The target is prolyl 3-hydroxylase OGFOD1 from Caerostris extrusa.

Target sequence: MDEMPTIVKECQALFCSEPFLLILSNITGLRLHPACSEERIEMAEVNTSIRKWSPGSYTLLHDQSFFEFPTLNVGLCFNCSGWDIEHGGFTSYVAKDEYEELLRVDPKQNTLALVYITEETSNFVKYLNCRATECPNPGFQDIFLVYCEKE

Starting minibinder: MSEEKPFLLKFLFAIIKSLQRSRERGRRDIIVVQIEFESLKEIKKLMAMLTIDNLEEWLEEQEENLPDDEDNAEIRELIRNVIESIRRARRRR

Computed backbone of the complex, before any changes:
Amino acid sequence: MDEMPTIVKECQALFCSEPFLLILSNITGLRLHPACSEERIEMAEVNTSIRKWSPGSYTLLHDQSFFEFPTLNVGLCFNCSGWDIEHGGFTSYVAKDEYEELLRVDPKQNTLALVYITEETSNFVKYLNCRATECPNPGFQDIFLVYCEKE
Amino acid sequence: MSEEKPFLLKFLFAIIKSLQRSRERGRRDIIVVQIEFESLKEIKKLMAMLTIDNLEEWLEEQEENLPDDEDNAEIRELIRNVIESIRRARRRR
């Protein structure tokens, strides 16, 4: 039985749904839904994936230049019960011009994190170190989504 | 009536609170909202509500039930904005 994959995919579909986009559009001011703009715009296409983070995983510092800013980055962490932040795996958001860490988002079980970012911000996921293999649960997974305006 | 706040209302309150904290810090380039679910089952409950028709009716009920005071002013305004967006979506069909 694929109990976990089913509920995870259902959550992913919810976060990409029209009503959810309409709510996010009102909250953030991003033009994600045609009804939230006086202009006739298209409904946003949501970039989304289900990610697995294991010991040795990381990302380099990057600015998400593939997306039009501002963006809303949304993550829902699952299968991370008992994860110790000392093993890394947090996402660090850094001001480009000052190289100052503005925010850390820790992987927390069943926790939805929404982060609104601009072109002046870069981010990376901290290297998951080898001591994570000593945990009962040596990694974590998330649903990751990036919302941005479509012209 | 209101035994326990449904997840969607908790979601909206969490966002309003996070926006208030962001304004107080004077930083508009990063806004973070974190919302903990008790379980993924709470998300399933949200899915049952999230059609355009169900959402409008539910939001109208919440607007009527929320006290019209300063503490609820921002959430009430957000609710009205979402309702208007839904109505606009229907008109543009």

All structures and changes in binding described here come from computation, not from measurement.

## Design 1: L50M

The binder's loop mutation L50M is expected to enhance affinity. Leucine contacts target L14 and P19, while methionine keeps both and adds F20 and I23. Its longer, flexible side chain probably fills this hydrophobic patch more fully. This design becomes the current lead.

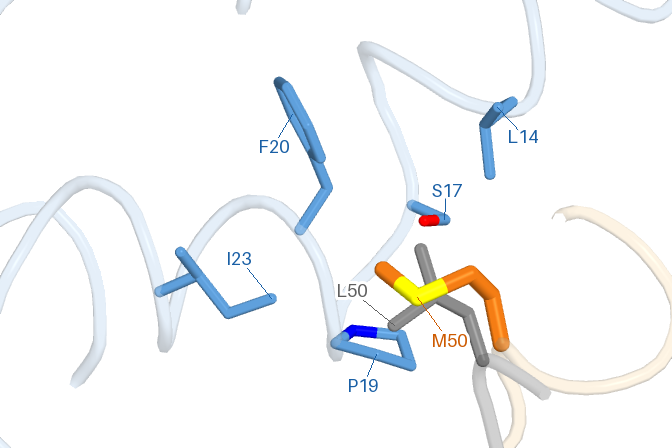
L50M beside target L14, P19, F20 and I23, with the old side chain gray, the new orange and the target blue. The close-ups each come from a single predicted structure, whose polar contacts are dashed; the description keeps to bonds found in a majority of the models.

## Design 2: I30V, F37N

Together, the loop mutations I30V and F37N give a large predicted loss. Position 30 trades faint contact with target V115 and Y116 for packing against L103. F37 rests against target N110, whereas the small, polar asparagine finds no lasting partner. Losing the ring may matter, but the two effects cannot be separated.

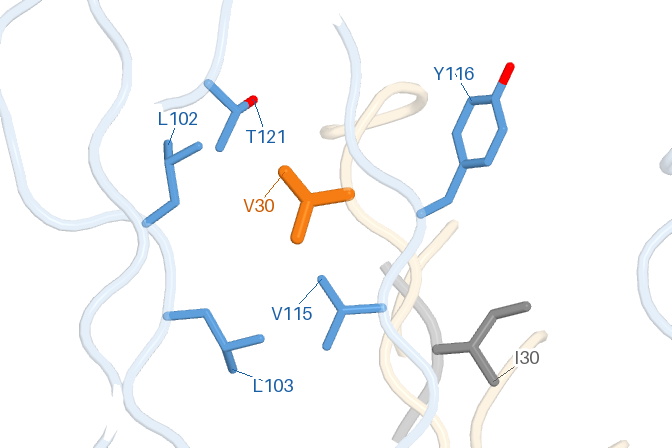
I30V near target L102, L103, V115 and Y116, with the old binder superimposed.

## Design 3: L19V, E36L

With L19V in helix 1 and E36L in the strand, the design is a poorer predicted binder. Either residue at 19 only grazes target I27. L36 brushes target Q109 and T111 as well as N110, which E36 already skims. Such marginal contacts do not explain the result.

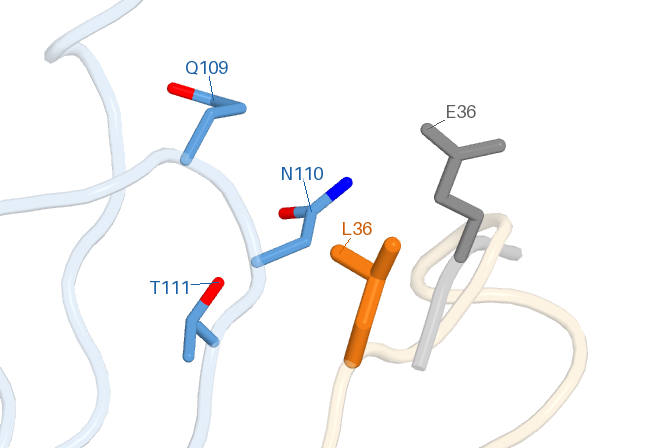
E36L near target Q109, N110 and T111, with the old binder superimposed.

## Design 4: L55Y, A89E

Combining L55Y in helix 3 with A89E in helix 4 is expected to reduce affinity sharply. Tyrosine abandons the leucine's contacts with target P19 and I23 for L22. E89 packs against target H33 and A35 but brings its negative charge near target E18. Poorer packing and repulsion could both contribute.

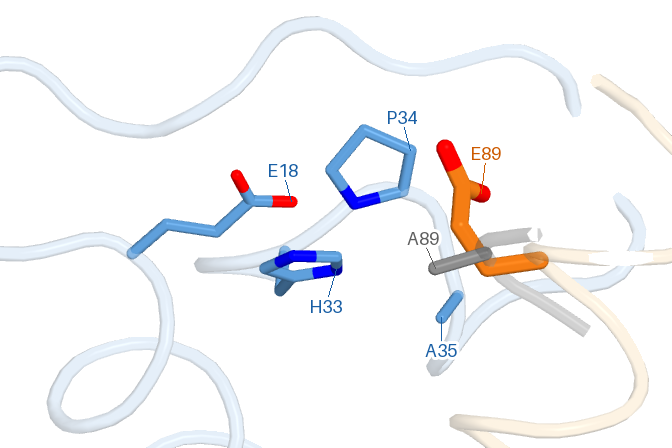
A89E among target E18, H33, P34 and A35.

## Design 5: T51Q, L78F, R92E

For T51Q in a loop, plus L78F and R92E in helix 4, the predicted effect is negative. Position 51 still skims target P19, and 78 still meets N26 and I27. The clearest change is at 92, where glutamate cannot replace arginine as a hydrogen-bond donor to the backbone of target P34 and S37. That is a plausible cause, though not isolated.

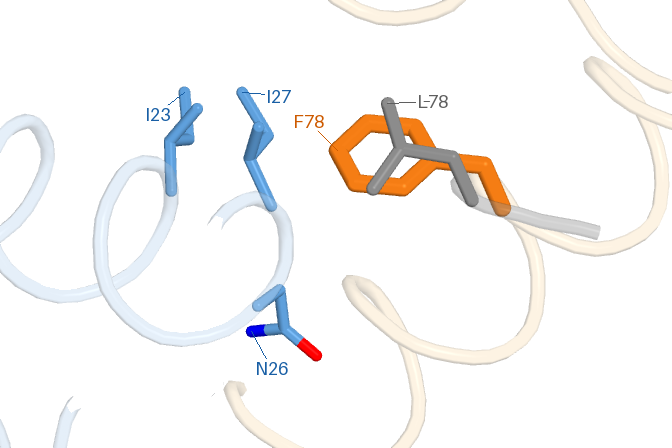
L78F beside target I23, N26 and I27.

## Design 6: L12F, I35W, K44E

L12F in helix 1, I35W in the strand and K44E in helix 2 produce a predicted loss. F12 makes firmer contact with target I23, and W35 gains a backbone hydrogen bond to L112. E44 keeps the lysine's contact with target I7 but sits near the acidic E10, so repulsion may outweigh those additions.

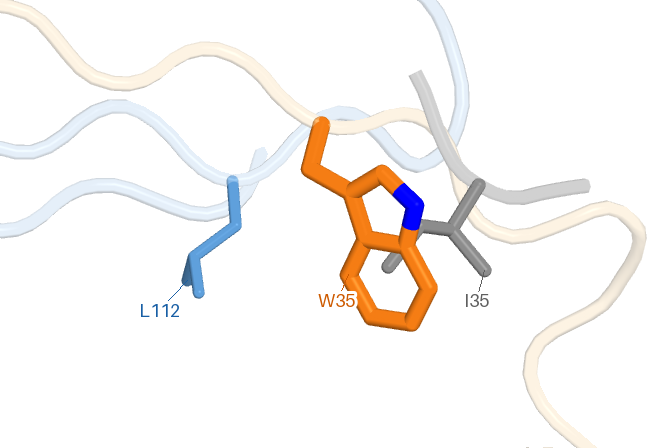
I35W beside target L112, with the old binder superimposed.

## Design 7: R27L, F37L, R92H

R27L, F37L and R92H are together expected to reduce affinity. Loop position 27 holds no target residue before or after. L37 keeps contact with target N110, gains a backbone bond to it and reaches L76. Histidine, shorter than arginine, loses the bonds to target P34 and S37, again suggesting a role for R92.

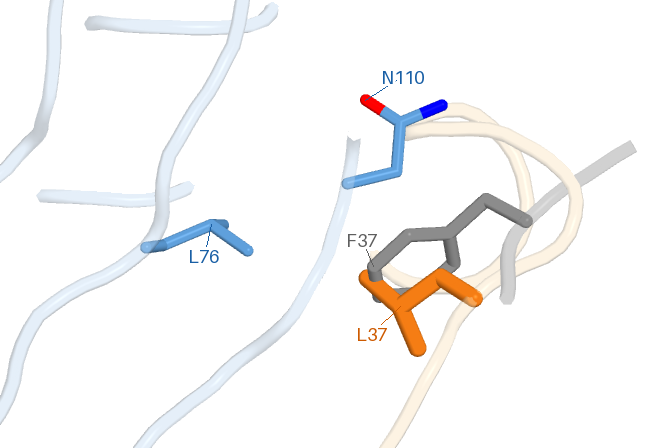
F37L beside target L76 and N110, with the old binder superimposed.

## Design 8: E36L, F37Y

Pairing E36L with F37Y makes a much poorer predicted binder. Position 36 remains peripheral. Y37 extends beyond the phenylalanine's contact with target N110 to L76 and T111, and forms hydrogen bonds with N110 and the C77 backbone. These richer contacts leave the outcome unexplained.

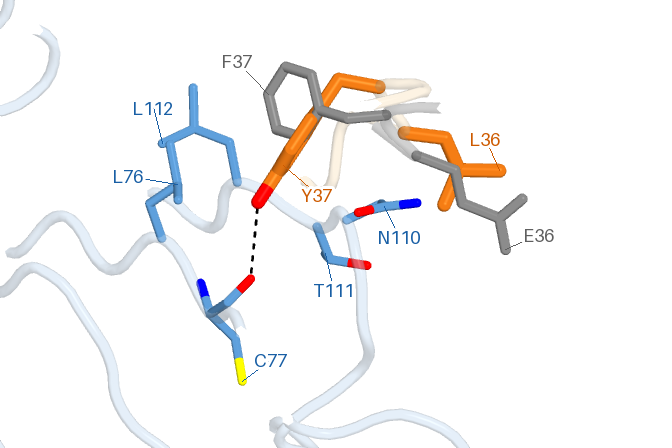
F37Y and E36L near target L76, C77, N110 and T111, with the old binder superimposed.

## Design 9: L78Y, V82H

The predicted effect of L78Y and V82H, both in helix 4, is strongly negative. Tyrosine loosens the leucine's hold on target N26 and I27. Histidine keeps the valine's contacts with I23 and N26 and adds I27. Elsewhere, binder helix 2 loses contacts with target E10 and L14, so the bulkier, more polar pair may shift the binder's seating.

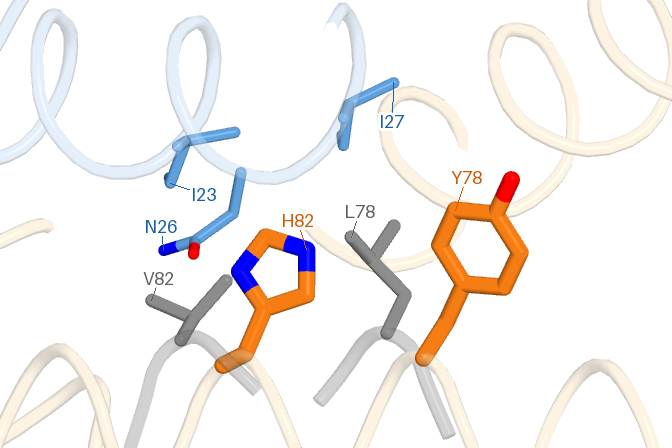
V82H and L78Y beside target I23, N26 and I27.

## Design 10: L78D

On its own, L78D brings a predicted loss. The short, charged aspartate gives up the leucine's packing against target N26 and I27, suggesting that this nonpolar contact is useful in the current lead.

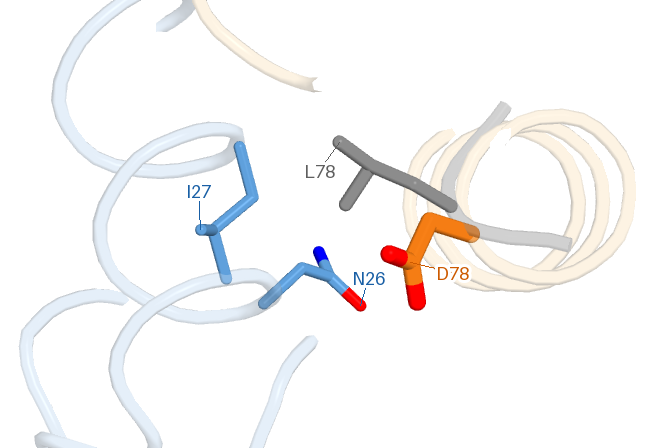
L78D near target N26 and I27.

## Design 11: L40V, R88K

L40V in helix 2 and R88K in helix 4 yield a predicted gain. The smaller valine eases away from target I7, and lysine stays against A35 without the arginine's backbone hydrogen bond. Neither local change explains the improvement, although a salt bridge between binder K44 and target E10 appears and may help. Both mutations pass into the current lead.

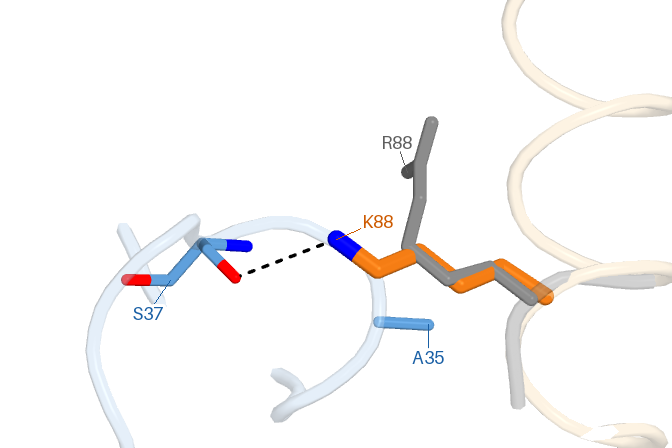
R88K near target A35 and S37.

## Design 12: L19F, V32L, L78D

L19F, the strand mutation V32L and L78D together make a better predicted binder. Where leucine only grazed target I27, the larger F19 ring lies against T28 and Y116. Position 32 keeps its contact with target L103, and D78 again lets go of N26 and I27. Since L78D alone was unfavorable in the earlier lead, the other two probably supply the gain, though neither is isolated. All three join the current lead.

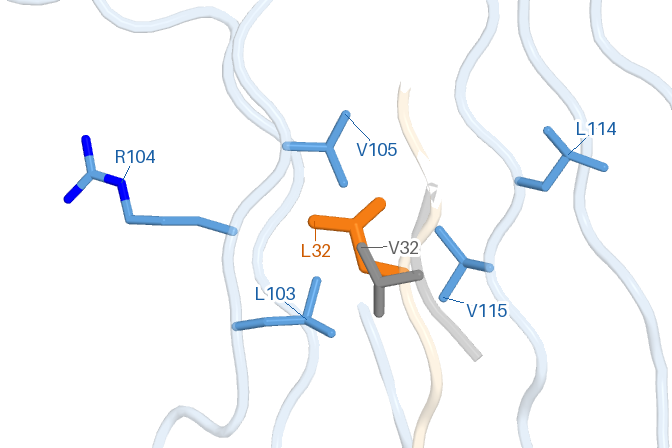
V32L beside target L103, V105 and V115.

## Design 13: L32I

L32I is expected to reduce affinity. Isoleucine retains target L103 and adds V115, but binder F11 loses contact with target L114. Branching closer to the backbone may disturb neighboring packing, although valine shares that shape and is never compared alone.

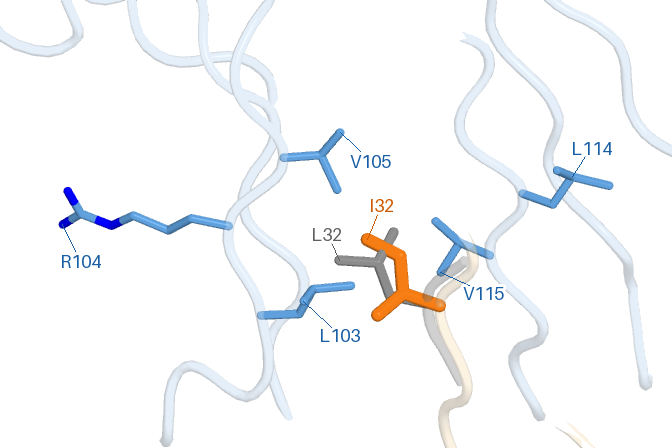
L32I beside target L103, L114 and V115.

## Design 14: L55G

A large predicted loss follows from L55G. Without a side chain, position 55 loses target P19 and I23, and glycine may also destabilize helix 3. Tyrosine lost the same contacts in design 4, consistent with leucine's shape suiting this spot.

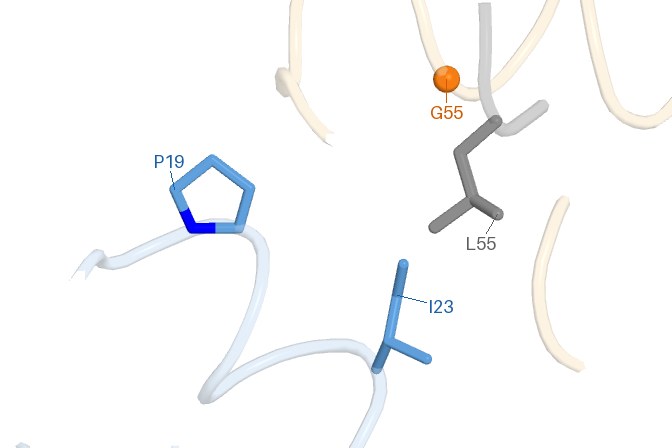
L55G near target P19 and I23.

## Design 15: I35V

I35V leaves predicted affinity essentially unchanged. Both residues hydrogen-bond to target L112 through the backbone, which presumably needs no help from isoleucine's extra carbon. The current lead keeps I35.

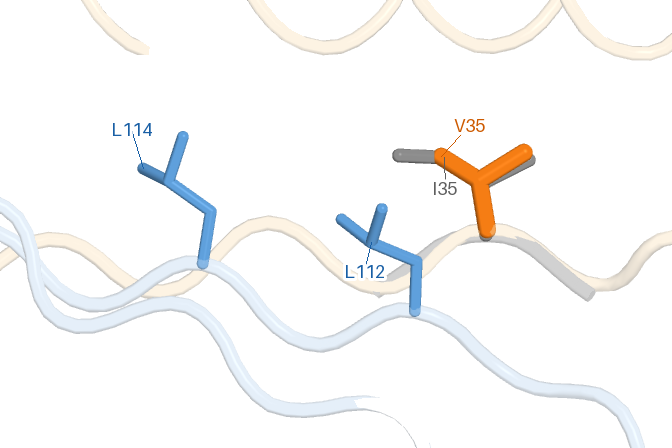
I35V beside target L112 and L114.

## What the predictions favor

The best overall is design 12, a much better predicted binder than the start, with a confidently modelled interface. It carries L19F, V32L, L40V, M50 from L50M, L78D and R88K.

Final sequence: MSEEKPFLLKFLFAIIKSFQRSRERGRRDIILVQIEFESVKEIKKLMAMMTIDNLEEWLEEQEENLPDDEDNAEIREDIRNVIESIRKARRRR

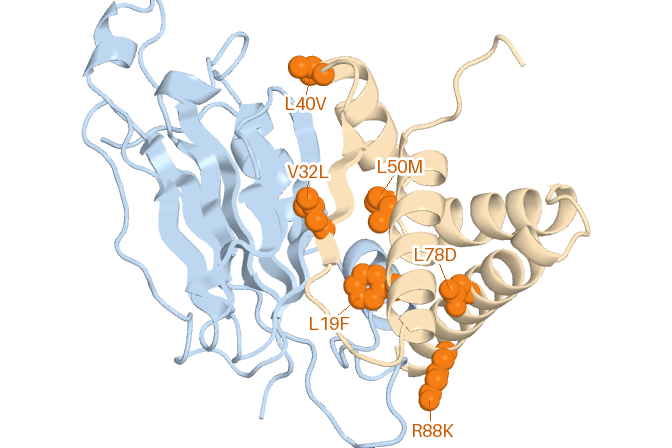
The final complex, with the target pale blue, the binder pale orange and the changed side chains as orange spheres.

The predictions favor hydrophobic coverage of the target's helical face. The best-supported choices are binder M50, reaching target L14, P19, F20 and I23, and L55, against P19 and I23. Binder F11, I15, I16, M47 and V82 extend this coverage, and an aromatic residue at 19 can span target T28 and Y116.

The binder also pairs with a target strand, through backbone bonds from positions 31, 33, 35 and 37 to target Y116, L114, L112 and N110. Leucine is preferred to isoleucine at 32, while isoleucine or valine serves at 35. Keeping F37, E36 and R92 is favored, although their replacements were only tried alongside other mutations.

The changes to avoid are stripping the side chain from 55 and, less certainly, placing bulky polar rings at 55, 78 or 82, or acidic residues at 44 or 89, near target E10 and E18. Although the final design contains D78, that mutation alone is predicted to weaken binding.